# Side-chain edits in a minibinder against GrpE

The target is Protein GrpE, with this sequence: MAGTRAPGETVRAELAERTADLQRVKAEYDNYRKRVRRDRLAVREVAVANVLRELLPVLDAVERACAHEPPTPGLREIAETLDARTGALGLVAFGAVGDPFDPARHEALAHEVSATAARPVCTAVLRPGYRVGDQLLRPACVEVTGPR

The starting minibinder has this sequence: METIRLRFEKSSNEGRYRGDYRAMREDIKLLYEDGLISFEEYVKIQRKFFEAARRLEDAEVEVELR

This is the structural model for those sequences.
Amino acid sequence: MAGTRAPGETVRAELAERTADLQRVKAEYDNYRKRVRRDRLAVREVAVANVLRELLPVLDAVERACAHEPPTPGLREIAETLDARTGALGLVAFGAVGDPFDPARHEALAHEVSATAARPVCTAVLRPGYRVGDQLLRPACVEVTGPR
Amino acid sequence: METIRLRFEKSSNEGRYRGDYRAMREDIKLLYEDGLISFEEYVKIQRKFFEAARRLEDAEVEVELR
Repeated sequence: MAGTRAPGETVRAELAERTADLQRVKAEYDNYRKRVRRDRLAVREVAVANVLRELLPVLDAVERACAHEPPTPGLREIAETLDARTGALGLVAFGAVGDPFDPARHEALAHEVSATAARPVCTAVLRPGYRVGDQLLRPACVEVTGPR
Repeated sequence: METIRLRFEKSSNEGRYRGDYRAMREDIKLLYEDGLISFEEYVKIQRKFFEAARRLEDAEVEVELR
């Protein structure tokens, strides 16, 4: 009796231990798979952001063309298609008159002092900013009005 | 009262030149966010280096920290 267990009891204890071992290994593997998937998604997001960053001059050129005069139907379709396709990839334009100035997102290239402004506010957008998710592709170039 | 020198140098390697500008912009932002320079100073410095980068020119400014 002391130190002796029935054969079925010993086998059951070993089975339970092996089962716990397998469950631990499975959990570790599942965690590894989740980490690998997350890392691959992050790499893809960086690659997409890099390609979109190189296309920003094209977006600027289209915007300039549209700003000169009412766009032709062909130019309008190009601009709308570019906006749709880049937006589908996660590209977000930002920088609007009235936005609070945020040095993480804006480059202030002109400053007008206002006695009534408590915080700097964007009063002109010289060039839009772009981001993909949390990745800044470029800041918006703005003029601000705010305190000294 | 401390004075620092911010320097932007054109490089023959355009890739490194762009990296230097981004690092400098971050430094200027941190100086402003930490209250070491005024918003007016921040804008003047940022404009100077933005124009230098656009023209592929060197620029330097001496900044007195508050």

No binding was measured; all structures and outcomes described here are computed predictions.

## Variant 1: Glutamate in place of Gly15

Gly15, in the binder's first helix, makes no lasting contact with the target. Glutamate in its place is expected to improve binding, and this variant becomes the current lead.

Glu15 has no steady partner either, so its contacts do not explain the gain. Glutamate may stabilize the helix better than flexible glycine does.

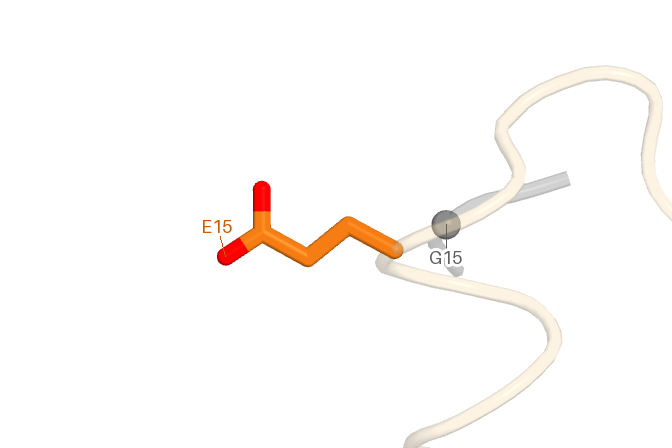
Glutamate (orange) in place of Gly15 (gray), with no target residue (blue in other close-ups) near enough to draw. Throughout, dashed lines are the polar contacts of just the one model drawn; the text goes by what most predictions agree on, which may be fewer bonds.

## Variant 2: Tryptophan in place of Phe39

Phe39, in the binder's second helix, rests against the target's Phe101, His111, Pro120 and Val144. The tryptophan variant's predicted engagement with the target fades sharply, and the edit is dropped.

No reliable bound arrangement emerges. The larger ring may not fit this patch as the current lead sits.

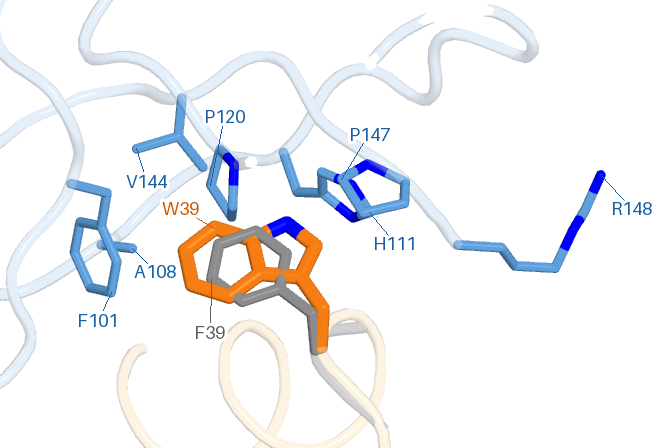
Tryptophan in place of Phe39, overlaid on the earlier pose beside target Phe101, His111, Pro120 and Val144.

## Variant 3: Tryptophan in place of Phe39, asparagine in place of Phe50

The same edit is paired with one at binder Phe50, which touches the target's Leu109 and Cys141. This variant is predicted to engage the target far less strongly than the current lead does, and is discarded.

Its placement is uncertain. Tryptophan alone already causes a large loss, so the asparagine cannot be judged.

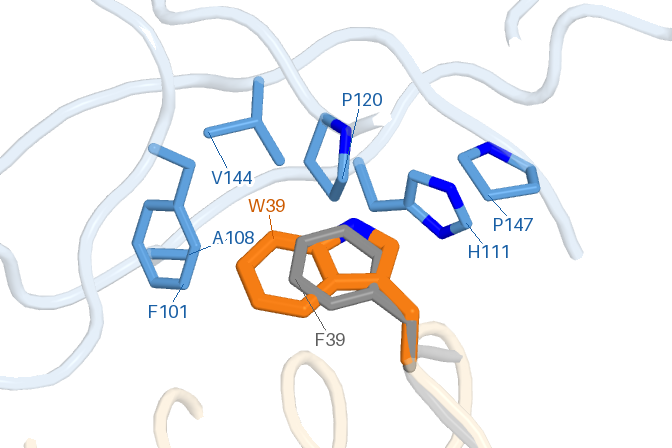
Tryptophan in place of Phe39, with the double variant overlaid on the earlier pose near target Phe101, His111 and Val144.

## Variant 4: Lysine in place of Arg25

Arg25, in the binder's first helix, forms a salt bridge with target Glu107 and lies against Pro139. Lysine here is expected to weaken binding, so arginine stays.

The prediction settles on no clear complex. Lysine keeps the charge, which suggests that arginine's reach or broad guanidinium group matters in this setting.

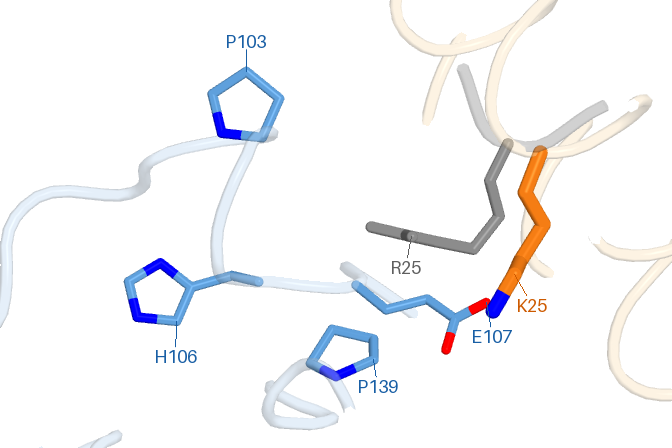
Lysine in place of Arg25, near target Pro103, His106, Glu107 and Pro139.

## Variant 5: Methionine in place of Arg25, alanine in place of Tyr42

Binder Arg25 pairs with target Glu107, while Tyr42, in the second helix, leans on target Phe101. The double variant's predicted engagement intensifies, making it the current lead.

The binder shifts. Met25 lies across the target's Pro103, Ala104, Arg105, Leu136 and Pro139, Ala42 has no steady contact, and binder Lys29 gains a salt bridge to target Asp102. Flexible, nonpolar methionine plausibly suits this largely nonpolar surface, and alanine may allow the move, but neither edit can be credited separately.

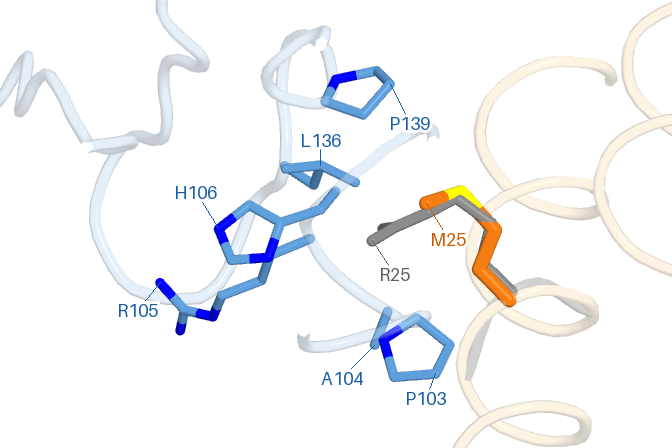
Methionine in place of Arg25, with the old binder overlaid on the new pose near target Pro103, Leu136 and Pro139.

## Variant 6: Tryptophan in place of Glu15, glutamine in place of Met25

Binder Glu15 now grazes target Asn50 and Arg53, and Met25 spans the patch between target Pro103 and Pro139. The modelled variant engages the target far less strongly than the current lead does, and neither edit is kept.

Trp15 finds no steady partner, and Gln25 retains only target Ala104. A polar amide probably suits this patch poorly, though the tryptophan may also contribute.

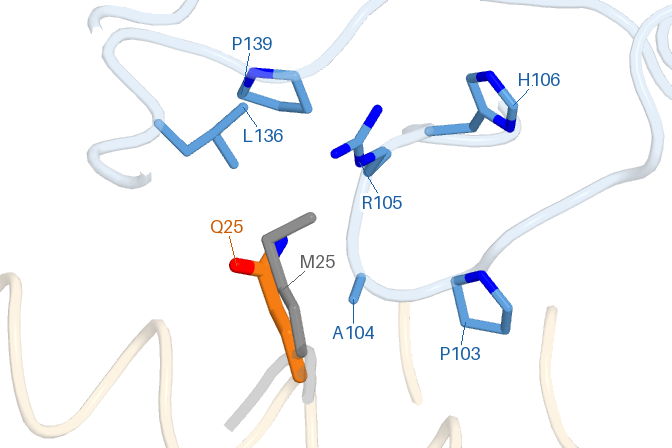
Glutamine in place of Met25, near target Pro103, Ala104, Leu136 and Pro139.

## Variant 7: Glutamine in place of Glu40

Glu40, in the binder's second helix, touches target Val113. Glutamine is expected to leave binding about as it is, and the current lead stands.

Gln40 touches the same valine, suggesting that the negative charge adds little.

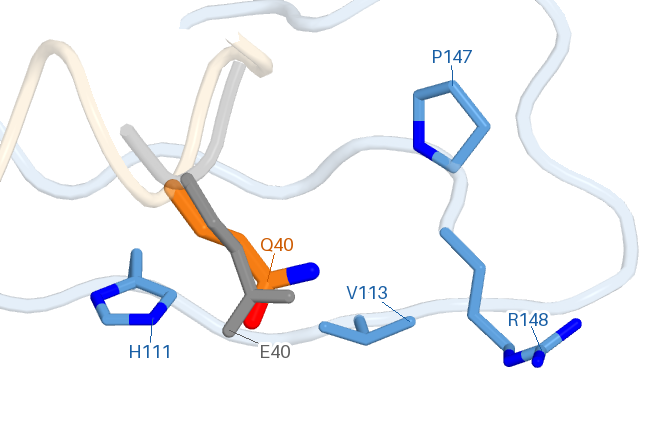
Glutamine in place of Glu40, near target His111, Val113, Pro147 and Arg148.

## Variant 8: Tyrosine in place of Arg18, alanine in place of Glu40

The binder's Arg18 lies against target Arg53 despite their like charges, and Glu40 meets target Val113. This variant's predicted engagement fades, so both edits are dropped.

Tyr18 contacts target Leu136 and Leu137, while Ala40 only brushes His111. The binder shifts, and its Met25 loses target Pro103, Arg105 and Leu136. That lost packing may outweigh any relief from charge repulsion.

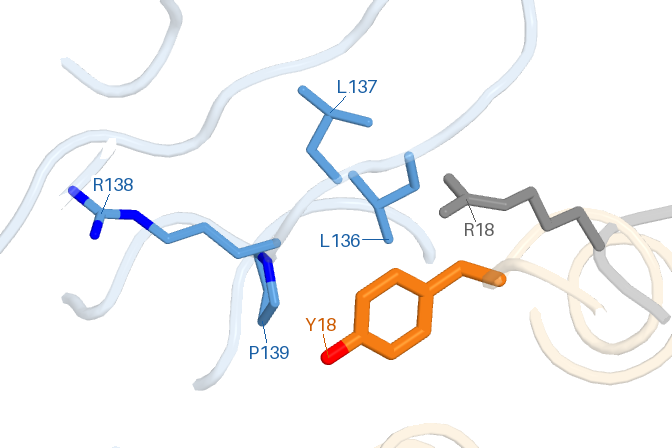
Tyrosine in place of binder Arg18, with the old binder overlaid on the new pose near target Leu136 and Leu137.

## Variant 9: Valine in place of Arg22, asparagine in place of Lys29

In the binder's first helix, Arg22 skims target Asp134, Gln135 and Leu136. Lys29 forms a salt bridge to target Asp102 and lies along Pro103 and Ala104. The variant is predicted to engage far less strongly than the current lead does, and is set aside.

No dependable complex results. Losing the salt bridge is a plausible cause, as is valine's low preference for helices.

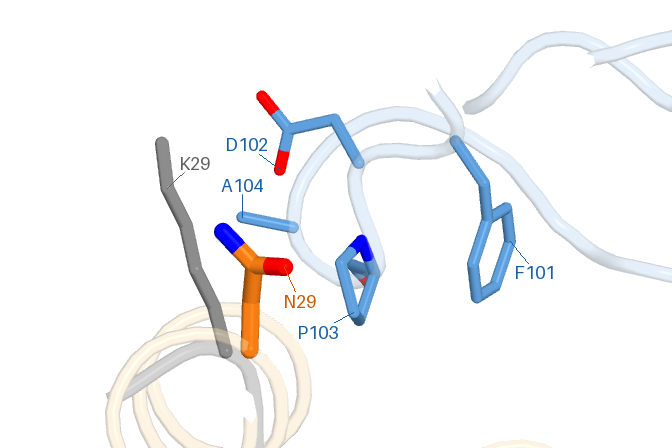
Asparagine in place of Lys29, overlaid on the earlier pose beside target Asp102, Pro103 and Ala104.

## Variant 10: Phenylalanine in place of Met25, asparagine in place of Gln46

Binder Met25 covers the patch around target Pro103, while Gln46, in the second helix, hydrogen-bonds to the target backbone at Pro103, His106 and Ala108. Together the edits are expected to weaken binding greatly, and neither is kept.

The binder's position is unresolved. A rigid ring may crowd the patch, and asparagine, one methylene shorter than glutamine, may not reach the backbone.

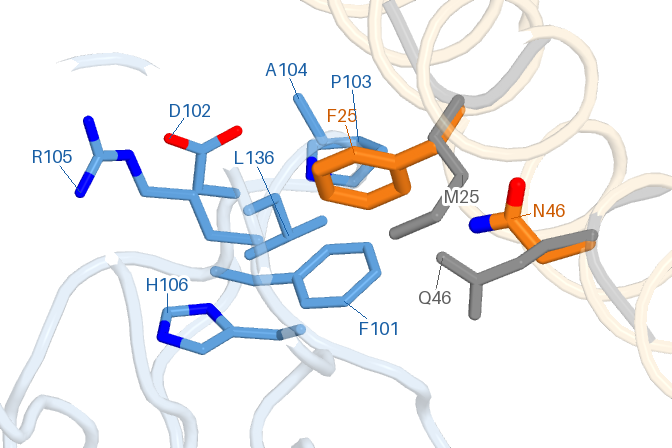
Phenylalanine in place of Met25 and asparagine in place of Gln46, overlaid on the earlier pose near target Pro103 and His106.

## Variant 11: Serine in place of Val43

Val43, in the binder's second helix, nestles among target Phe101, Ala108 and His111. The serine variant's predicted engagement falls steeply, so valine stays.

The variant cannot be placed reliably. Small, polar serine probably leaves this mostly nonpolar site underfilled.

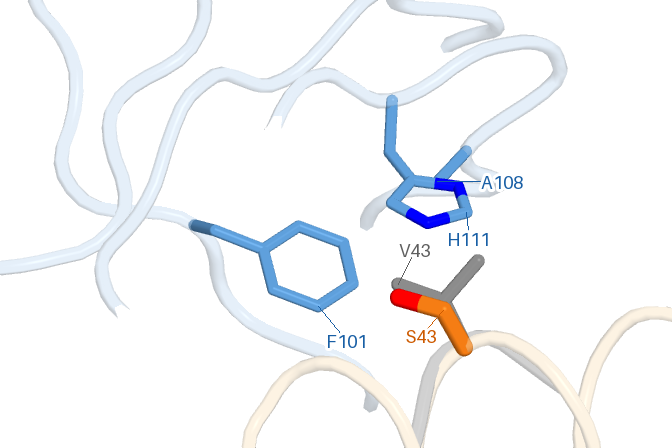
Serine in place of Val43, overlaid on the earlier pose among target Phe101, Ala108 and His111.

## Variant 12: Tryptophan in place of Met25, methionine in place of Glu40

Binder Met25 touches the target's Pro103 loop, Leu136 and Pro139, and Glu40 touches target Val113. The modelled variant engages far less strongly than the current lead does, and is discarded.

Its contacts are uncertain. Both variants with an aromatic residue at position 25 fare badly, hinting at limited room, although each carries a second edit.

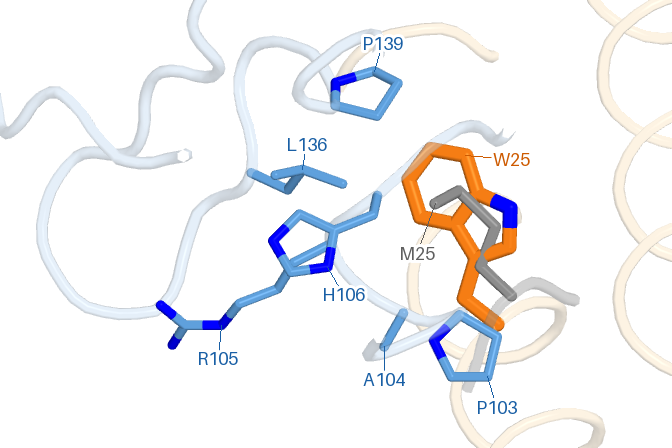
Tryptophan in place of Met25, near target Pro103, Arg105, Leu136 and Pro139.

## Variant 13: Tryptophan in place of Phe39

In the current lead, Phe39 contacts the target's Phe101, His111, Pro120, Val144 and Gly146. Tryptophan is expected to improve binding, and this variant becomes the current lead.

Trp39 gives up Phe101, keeps the other partners and reaches target Pro147, hydrogen-bonding to its backbone. Tryptophan's ring offers an NH donor that phenylalanine lacks. The same edit is strongly unfavorable in variant 2, so the shift accompanying Met25 and Ala42 probably makes room for it.

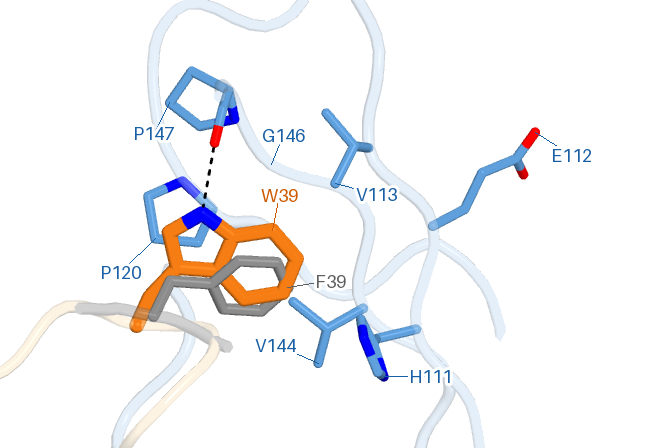
Tryptophan in place of Phe39, near target His111, Pro120, Val144, Gly146 and Pro147.

## Variant 14: Aspartate in place of Glu40, leucine in place of Phe50

Binder Glu40 meets target Val113, and Phe50 now rests on target Glu107 and Pro139. This variant's predicted engagement fades, and the current lead stands.

Asp40 only grazes target His111, and Leu50 keeps Glu107 but loses Pro139. Binder Arg54 also loses its salt bridge to Glu107. These losses may outweigh new contacts made by the binder's Tyr21 and Trp39.

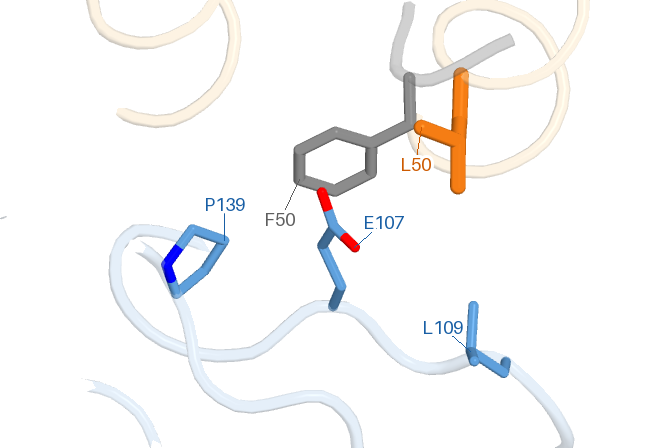
Leucine in place of Phe50, near target Glu107, Leu109 and Pro139.

## Variant 15: Phenylalanine in place of Tyr21, leucine in place of Ala42

Binder Tyr21 lies against target Pro139, and Ala42 just reaches target Pro103. The variant is predicted to engage about as strongly as the current lead does, and is not adopted.

Leu42 contacts target Phe101 and Pro103, but Phe21 has no steady partner and the binder's Tyr32 loses Pro103. Packing gained and lost may roughly cancel.

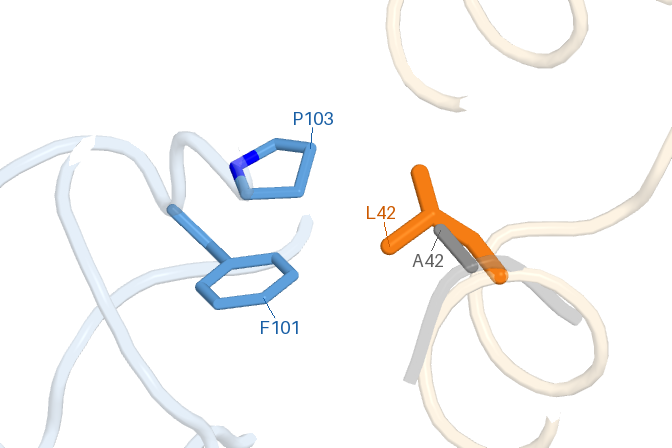
Leucine in place of Ala42, beside target Phe101 and Pro103.

## Variant 16: Valine in place of both Tyr32 and Trp39

The binder's Tyr32 covers target Pro103, and Trp39 fills the site around target His111, Val144 and Pro147. The two valines are expected to weaken binding greatly, so both rings stay.

No clear binding arrangement emerges. Short, branched valine probably cannot cover the same surfaces, and its side chain cannot hydrogen-bond to Pro147. Each edit's share is unknown.

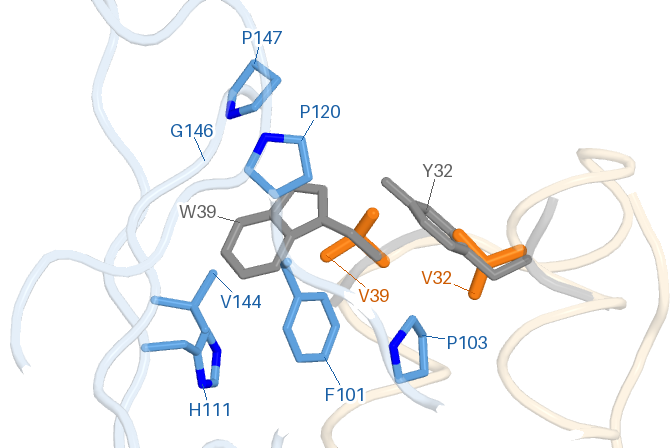
Valine in place of binder Tyr32 and Trp39, overlaid on the earlier pose near target Pro103, His111 and Pro147.

## Variant 17: Glutamine in place of Glu40

Binder Glu40, now next to Trp39, still touches target Val113. The glutamine variant's predicted engagement remains roughly steady, and glutamate is retained.

Gln40 only brushes target Val113, Pro147 and Arg148. As in variant 7, the charge appears dispensable.

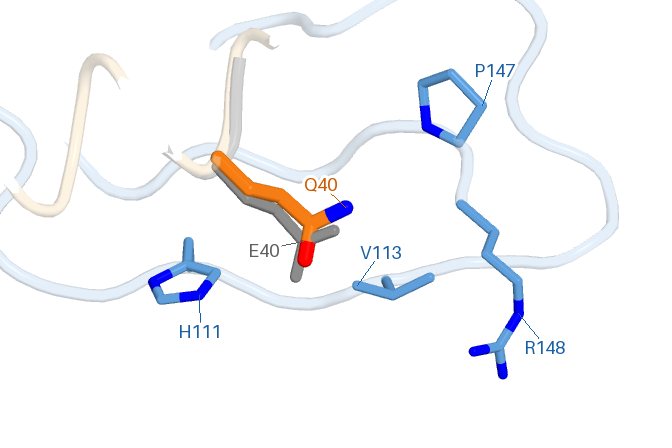
Glutamine in place of Glu40, beside target His111, Val113, Pro147 and Arg148.

## Variant 18: Tyrosine in place of Val43

Binder Val43 still sits among target Phe101, Ala108 and His111. The modelled tyrosine variant engages far less strongly than the current lead does, and is dropped.

Its placement is unreliable, probably because the ring overfills the site. Together with the serine result, this suggests a need for a compact, nonpolar side chain.

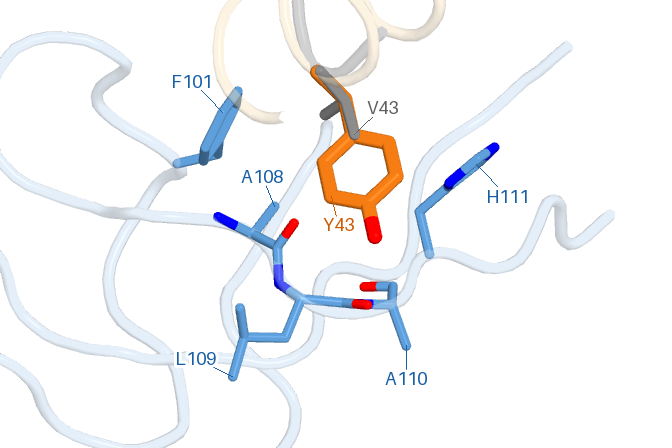
Tyrosine in place of Val43, overlaid on the earlier pose among target Phe101, Ala108 and His111.

## Variant 19: Glutamine in place of Tyr17, asparagine in place of Phe50

Tyr17, in the binder's first helix, has no steady target contact, while Phe50 rests on target Glu107 and Pro139. The pair is expected to improve binding, and both edits are kept.

Gln17 also lacks a steady partner, but Asn50 hydrogen-bonds to target Glu107. The binder shifts: Arg22 gains a hydrogen bond to the backbone of target Asp134, and Met25 loses target Ala104 and Arg105. An amide plausibly suits the acidic Glu107 better than a nonpolar ring does, though Gln17 may help indirectly.

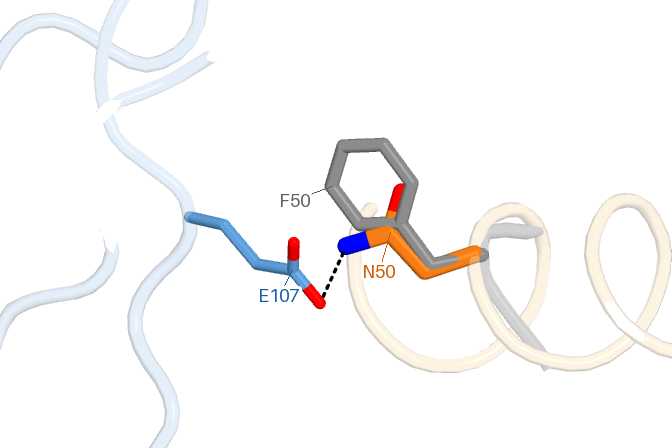
Asparagine in place of Phe50, with the old binder overlaid on the new pose beside target Glu107.

## The final design

Variant 19 is the best overall, with this sequence: METIRLRFEKSSNEERQRGDYRAMMEDIKLLYEDGLISWEEAVKIQRKFNEAARRLEDAEVEVELR

It differs from the start by Glu15, Gln17, Met25, Trp39, Ala42 and Asn50. Its predicted binding is far better than the starting design's, and its interface is modelled with confidence.

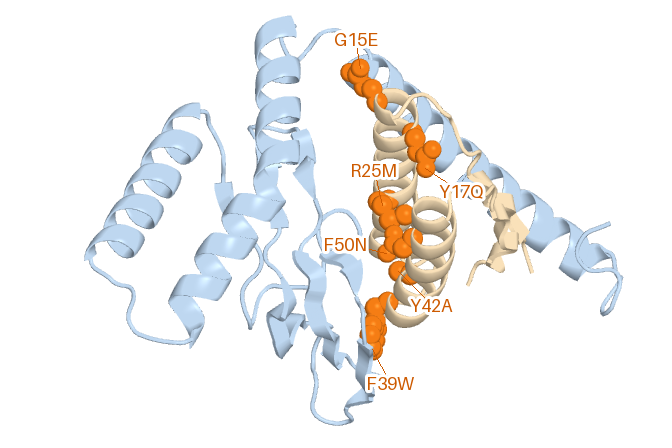
The final complex, with the target pale blue, the binder pale orange and side chains that differ from the start as orange spheres.

## What this target wants from a binder

On the binder's second helix, the predictions favor a large aromatic residue at position 39, against target His111, Pro120 and Val144. Tryptophan adds a backbone hydrogen bond, but is favored only once Met25 and Ala42 are present. Position 43 calls for compact, nonpolar valine. Alongside these, the best design uses polar side chains: Gln46 and Arg47 bond to the target backbone, and Asn50 to target Glu107.

On the first helix, the predictions favor covering the target's Pro103 loop with binder Ile28, Lys29 and Tyr32, with the lysine's positive charge meeting target Asp102. Flexible methionine is the favored residue tried at position 25, although it arrives together with Ala42 and is not among the final design's main contacts. Charge at position 40 seems to matter little.

The predictions disfavor serine or tyrosine at binder position 43, and lysine in place of Arg25. With less certainty, because the edits come in pairs, they also disfavor glutamine or aromatic rings at position 25, shortening Lys29 or Gln46, and removing the rings at positions 32 and 39.